Researcher: The target is a response regulator from Polyangium aurulentum.

Target sequence: MGRAIEAGTVLIIDDDPEFGARAVRVLERAGIATRYHRGPFGSLVAVREAGCEVVLLDVNMPRLDGSVLLRMIHGTFGAGKIRVLLCSDMAADRLTQLAARLGAQGAVPKEIIADDRCHELREAIGFD

Starting nanobody, numbered sequentially along the chain: DVQLVESGGGLVQPGGSLRLSCAASGDTSSIFAMGWYRQAPGKQRELVATIYGLGSTKYADSVKGRFTISRDNAKNTVYLQMNSLRPEDTAVYYCNARTQGYGSNIQHYWGQGTLVTVSS

Predicted complex (target, then binder):
Amino acid sequence: MGRAIEAGTVLIIDDDPEFGARAVRVLERAGIATRYHRGPFGSLVAVREAGCEVVLLDVNMPRLDGSVLLRMIHGTFGAGKIRVLLCSDMAADRLTQLAARLGAQGAVPKEIIADDRCHELREAIGFD
Amino acid sequence: DVQLVESGGGLVQPGGSLRLSCAASGDTSSIFAMGWYRQAPGKQRELVATIYGLGSTKYADSVKGRFTISRDNAKNTVYLQMNSLRPEDTAVYYCNARTQGYGSNIQHYWGQGTLVTVSS
Repeated sequence: MGRAIEAGTVLIIDDDPEFGARAVRVLERAGIATRYHRGPFGSLVAVREAGCEVVLLDVNMPRLDGSVLLRMIHGTFGAGKIRVLLCSDMAADRLTQLAARLGAQGAVPKEIIADDRCHELREAIGFD
Repeated sequence: DVQLVESGGGLVQPGGSLRLSCAASGDTSSIFAMGWYRQAPGKQRELVATIYGLGSTKYADSVKGRFTISRDNAKNTVYLQMNSLRPEDTAVYYCNARTQGYGSNIQHYWGQGTLVTVSS
């Protein structure tokens, strides 16, 4: 469901299309325009074409370490232009520590999306 | 830390126009959104408009088509053009900036507020 003056778009980069589909539904229900890109290949093009302000980045993709993709996104687009939030099944405190270490802006544990916690999701992403 | 300075408030007749400005200074490199909120006496603070890093915007339904938020990146300044003002727009308008560093929580910064009064 779209809104007349929607805040910026979120791009989900994740290997698991079942999670991807759920995340799109959850974010769209929270009023957040969302696109999904499966896996690491072509993801930089996907970021550019989405015009997204936030990337939810899965760091445990089998073919490419998500931390490498994070650095490529920031190097290509600028960390001040696109925020990268790590997204993982990892325990929340560990994911936050990883975000700090890798230079991601923040973290969104997959459980917040899986449990449809829209208020917490909007707060973590920083959209109105 | 980020400092926000609002200006442009005042008294205006219904149907009139007013332009608010908010200049950000300090550690502005991590700002990803700036915007305006307002609070009328006895009411909760409410969103008016936000502009995000790539220029997308969000407006409260009550101001759509009348108010426009814009940004001058060279001056770290956001503006709120308020047209077709109504008495119910009377409020203190607060500038807001949101920041996020690396591995950090989102922080909100607020200005001191500027009063807009719409009255005959």

Modeller: All structures and binding changes here are computational predictions, unconfirmed by measurement.

Researcher: Explain briefly how G53L with T57V changes binding to the target.

Modeller: The pair is predicted to erode binding, so the parent sequence stays. In the binder's CDR2, Leu53 keeps Gly53's backbone hydrogen bond to target Glu53 and leans on target Lys81, but binder Leu54 loses its own contact with that lysine. Val57, like Thr57, only grazes the target. The neighbouring leucines may compete for space, though neither mutation is isolated.

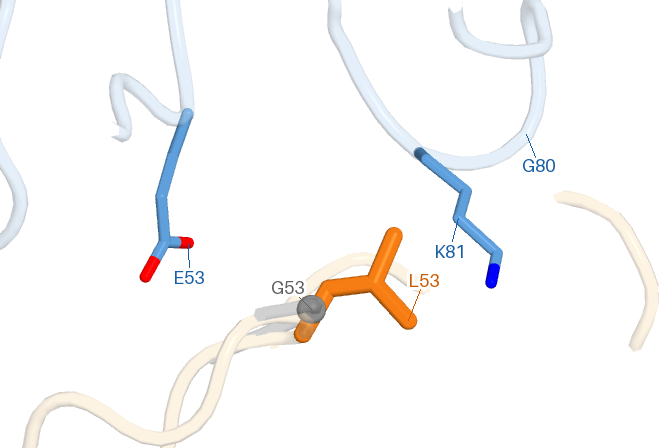
G53L beside target Glu53, Gly80 and Lys81, with the old side chain gray, the new one orange and target residues blue. In every panel, a dashed line is a polar contact in that particular model; the text follows the consensus of the predictions, so the two can differ.

Researcher: Tell me plainly whether F32Y with Y52F helps or harms.

Modeller: It harms predicted binding severely, and the mutant has no reliable placement. In the parent sequence, CDR1's Phe32 rests against target Arg83 and Gly126. CDR2's Tyr52 lies against target Ala7, Glu53 and Phe127 and hydrogen bonds to Asp128. One ring gains a hydroxyl, while the other loses the hydroxyl that can donate to Asp128. Either change could be responsible.

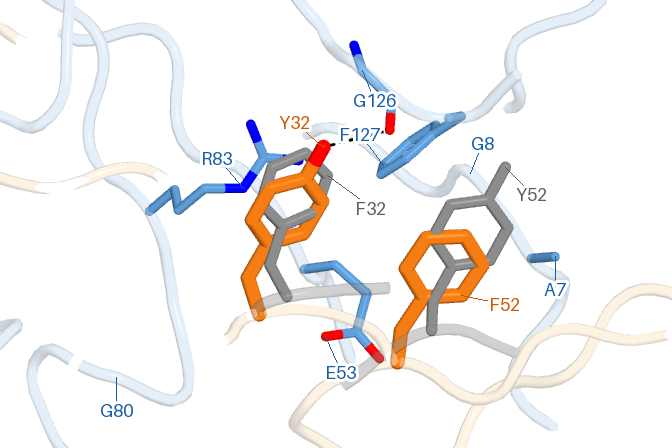
Y52F and F32Y with target Ala7, Glu53, Arg83, Gly126 and Phe127.

Researcher: Could you help me understand how F32M alone affects recognition?

Modeller: Predicted recognition suffers greatly, with no trustworthy docked structure. Methionine is still hydrophobic, but it is flexible and lacks a ring. I infer that target Arg83 and Gly126 suit a flat, rigid face, which can lie along an arginine side chain or a stretch of backbone.

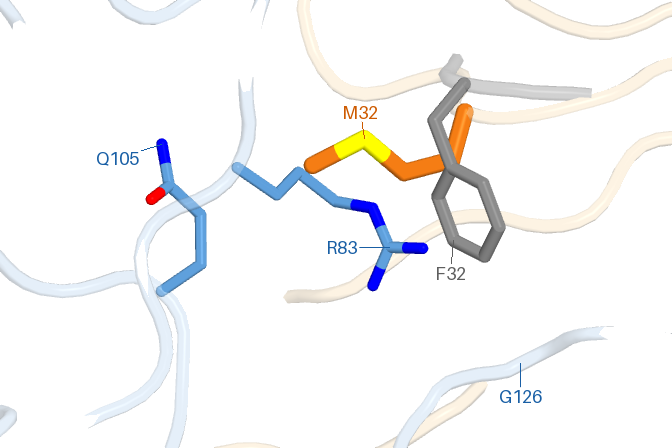
F32M laid onto the parent sequence's pose, near target Arg83, Gln105 and Gly126.

Researcher: Is the I106S mutant predicted to bind more strongly?

Modeller: No, it appears to bind far more weakly, and its position is uncertain. The binder's Ile106, in CDR3, only brushes target Arg83 and the stretch from Glu123 to Gly126, so its contacts hardly explain the loss. Its hydrophobic bulk may support the loop in a way small, polar serine cannot.

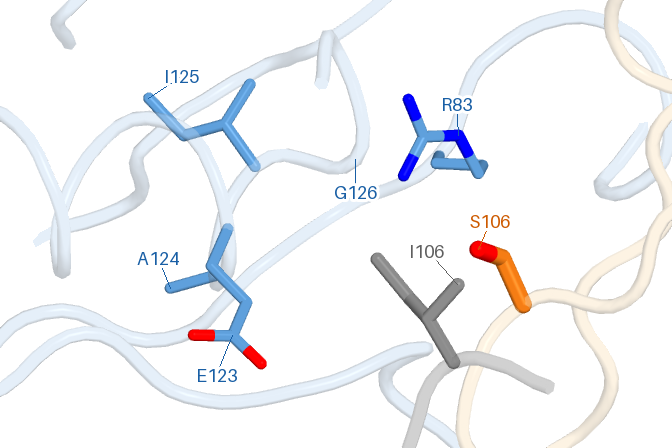
I106S near target Arg83, Glu123, Ala124, Ile125 and Gly126.

Researcher: What does Q100R do to binding?

Modeller: It sharply erodes predicted binding and leaves no dependable pose. CDR3's Gln100 hydrogen bonds to target Arg83 and the backbone of target Gln105. Its neutral amide can both accept and donate hydrogen bonds. An arginine side chain only donates, and would probably bring positive charge up against Arg83.

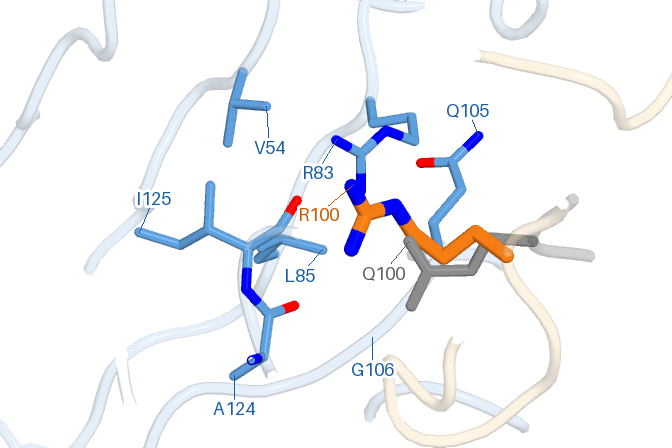
Q100R laid onto the parent sequence's pose, among target residues including Arg83, Leu85 and Gln105.

Researcher: Does L54I help or harm?

Modeller: It helps, according to the prediction, and joins the parent sequence. Binder Leu54 touches target Glu53 and Lys81. Ile54 keeps both, along with the backbone hydrogen bond to Glu53, and also reaches target Gly51, Cys52 and Ile82. Binder Gly55 and Ser56 engage Glu53 more closely, although Ser56 gives up a hydrogen bond to target Gly8. The size is unchanged, so branching nearer the backbone seems to fit better between these target loops.

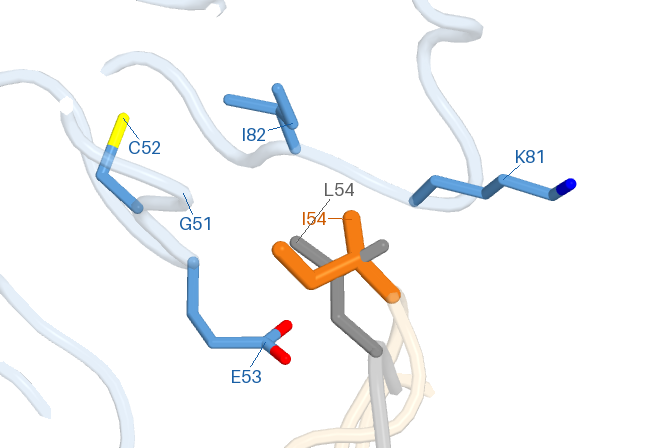
L54I with target Gly51, Cys52, Glu53, Lys81 and Ile82.

Researcher: I wonder what G55L with S56N does to recognition.

Modeller: Recognition is predicted to suffer badly, and the complex is poorly defined. Both binder residues hydrogen bond to target Glu53 through their backbones, and Ser56 adds its hydroxyl. Leucine may disfavor a turn that glycine allows, while asparagine puts its polar group farther out than serine does. Their effects can't be separated here.

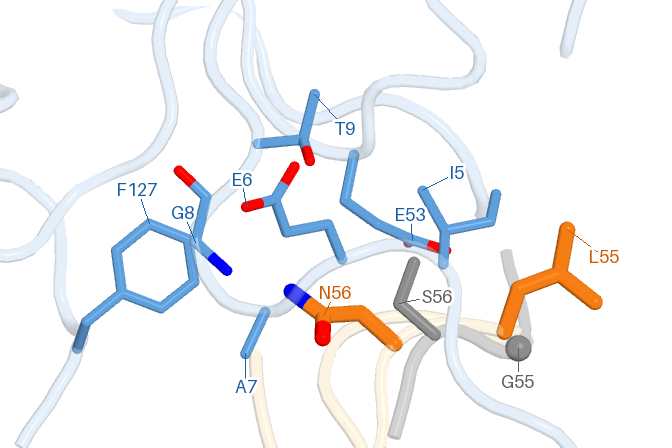
S56N and G55L near target Glu6, Ala7, Gly8, Glu53 and Phe127.

Researcher: Is S104R expected to give stronger binding?

Modeller: No, the mutant appears to bind more weakly. CDR3's Ser104 makes a backbone-to-backbone hydrogen bond with target Gln105, whereas Arg104 scarcely reaches it. Binder Ile54 also loses contact with target Ile82. The long side chain seems to disturb the backbone pairing without finding an acidic partner in return.

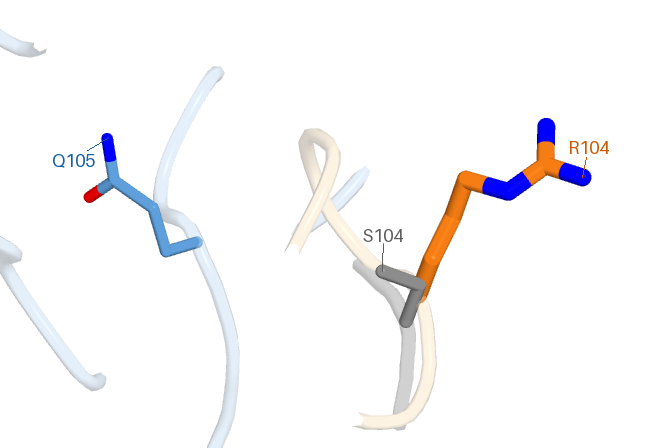
S104R beside target Gln105.

Researcher: Explain how Y102D changes binding.

Modeller: It erodes predicted binding heavily, with no convincing arrangement on the target. CDR3's Tyr102 lays its ring against the target's Gly103 and Gln105. Aspartate offers little surface for that, and its charge would probably be costly to shield from water beside these uncharged residues.

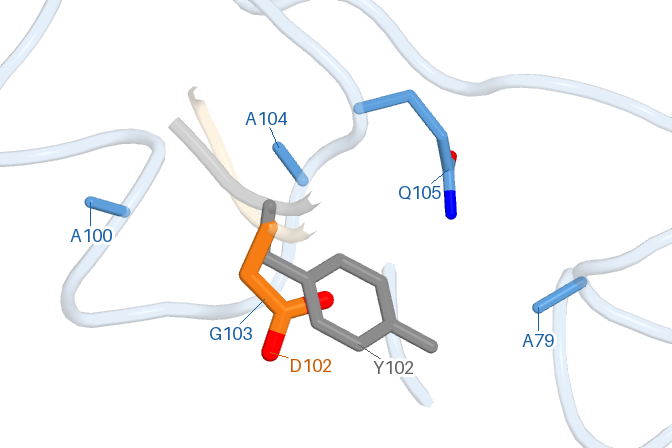
Y102D near target Ala79, Ala100, Gly103, Ala104 and Gln105.

Researcher: Plainly, does R98Q help or harm?

Modeller: It harms predicted binding greatly, and the mutant cannot be placed with confidence. CDR3's Arg98 forms a salt bridge with target Asp128 and hydrogen bonds to the backbone of target Gly126. Glutamine is shorter and neutral, so it cannot supply the salt bridge, which probably helps secure this end of the target.

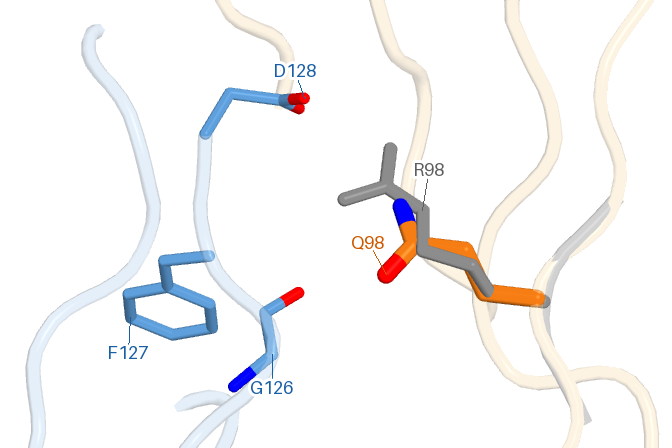
R98Q laid onto the parent sequence's pose, with target Gly126, Phe127 and Asp128.

Researcher: Help me understand the effect of G53R with G101R on recognition.

Modeller: Predicted recognition suffers severely, and no credible pose emerges. Binder Gly53 bonds to target Glu53 through its backbone, while CDR3's Gly101 only skims target Gln105. Each loop trades a tiny, flexible residue for a long, charged one, so either could be distorted.

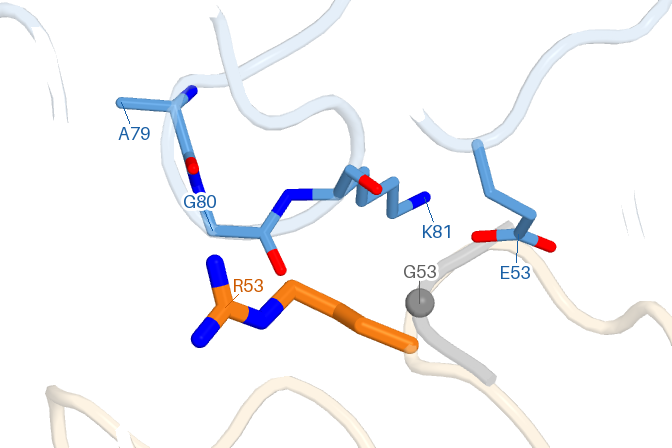
G53R laid onto the parent sequence's pose, near target Glu53, Ala79, Gly80 and Lys81.

Researcher: Is the mutant with only G53R predicted to bind more strongly than the parent sequence?

Modeller: No, it appears to bind much more weakly, so this mutation could account for the previous loss by itself. Arg53 touches target Gly80 and hydrogen bonds to its backbone, but makes no salt bridge with target Glu53. The backbone bonds from binder positions 53 and 54 to Glu53 disappear, as do Ile54's contacts with target Gly51 and Cys52. The added bulk seems to lever CDR2 out of place.

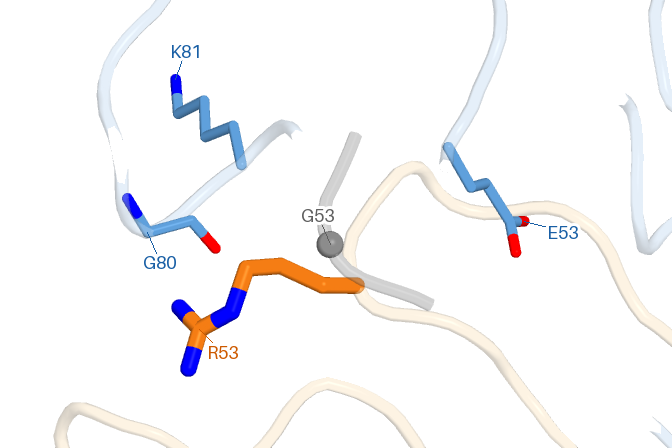
G53R with target Glu53, Gly80 and Lys81.

Researcher: Briefly, how does T57L with Y59H change binding?

Modeller: The pair boosts predicted binding, and both mutations enter the parent sequence. The contacts don't explain why. In CDR2, Thr57 has a backbone hydrogen bond with target Ala7, which Leu57 only brushes. Tyr59 has no lasting target contact, and His59 just grazes target Glu6. The benefit may be indirect, and neither mutation can take the credit alone.

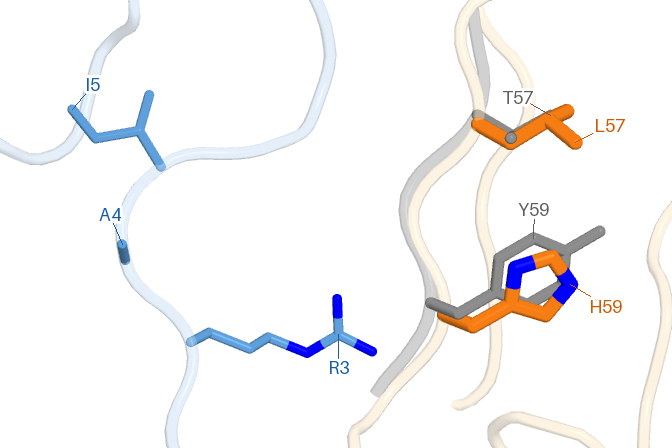
T57L and Y59H with target Arg3, Ala4 and Ile5.

Researcher: Tell me whether G103E helps or harms.

Modeller: It does major harm to predicted binding, leaving the pose unresolved. The binder's Gly103, in CDR3, pairs its backbone with those of target Ala104 and Gln105. That takes a close approach, and glutamate would probably push bulk and charge toward the nearby target helix carrying Ala99 and Ala100.

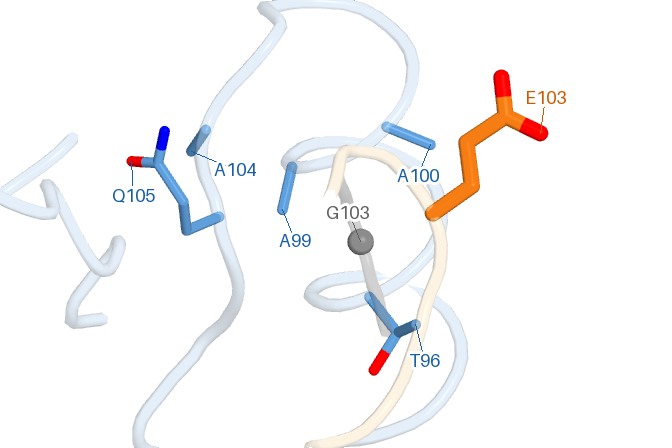
G103E near target Thr96, Ala99, Ala100, Ala104 and Gln105.

Researcher: I wonder how G53R with I54R affects recognition.

Modeller: Recognition suffers greatly in the prediction. Arg53 loses the backbone bond to target Glu53 and sits against target Lys81, positive beside positive. Arg54 keeps Ile54's contacts with target Glu53, Lys81 and Ile82 but misses Gly51 and Cys52. Binder Gly55 and Tyr52 also lose hydrogen bonds, outweighing small gains elsewhere, it seems. Since G53R is damaging alone, the share due to I54R is unclear.

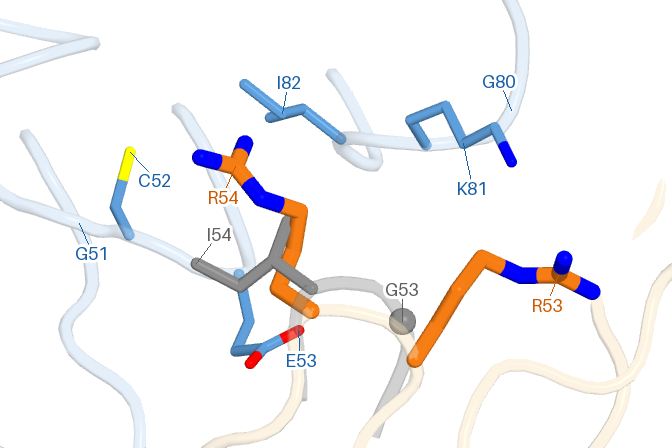
I54R and G53R with target Gly51, Cys52, Glu53, Gly80, Lys81 and Ile82.

Researcher: Is the mutant with I54F and G103A predicted to bind more strongly?

Modeller: No, it appears to bind far more weakly. Phe54 keeps the backbone bond to target Glu53 but loses Ile54's contacts with target Cys52 and Ile82. Ala103 preserves glycine's backbone pairing and adds contact with target Ala99 and Ala100, while binder His59 and Gln100 gain hydrogen bonds. The ring may fit poorly, or the methyl may crowd the helix, but the contacts don't readily explain so large a drop.

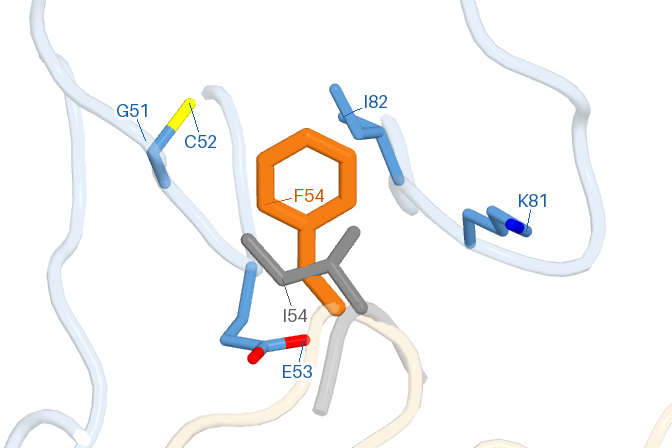
I54F with target Gly51, Cys52, Glu53, Lys81 and Ile82.

Researcher: Which design comes out best overall?

Modeller: The one carrying L54I, T57L and Y59H. It is predicted to bind better than the starting nanobody, with moderate confidence in the modelled interface.

Its sequence is: DVQLVESGGGLVQPGGSLRLSCAASGDTSSIFAMGWYRQAPGKQRELVATIYGIGSLKHADSVKGRFTISRDNAKNTVYLQMNSLRPEDTAVYYCNARTQGYGSNIQHYWGQGTLVTVSS

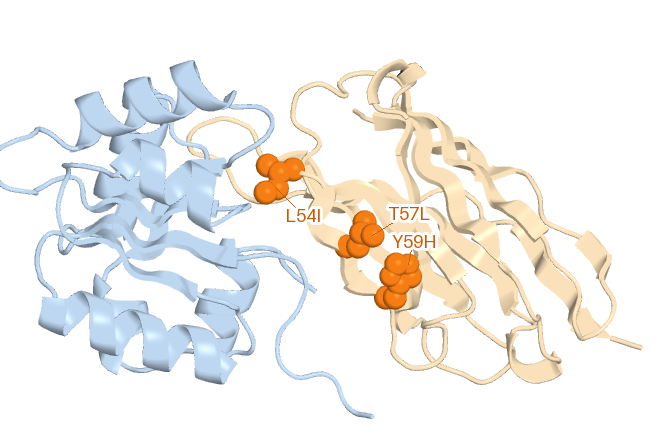
The final complex, with the target pale blue, the binder pale orange and side chains that differ from the start as orange spheres.

Researcher: What does this target want from a binder?

Modeller: The predictions favor surrounding the target's acidic Glu53 and Asp128 with hydrogen bond donors. Glu53 is held by the binder's backbone from Gly53 to Ser56 and by the serine hydroxyl, with compact, branched Ile54 packing alongside. Asp128 takes positive charge from binder Arg98 and hydrogen bonds from Tyr37, Thr50 and Tyr52. Framework Lys64 adds a salt bridge to target Glu6.

Around target Arg83 and Gln105, they favor aromatic rings at binder positions 32 and 102, a neutral amide at 100, and small residues at 103 and 104, where the backbones pair. Hydrophobic Ile106 is worth keeping despite its light contact, as are Leu57 and His59 together.

They argue against bulk at the binder's closely fitted Gly53 and Gly103, positive charge near target Lys81 or Arg83, and trading backbone hydrogen bonds to Glu53 or Gln105 for a longer side chain.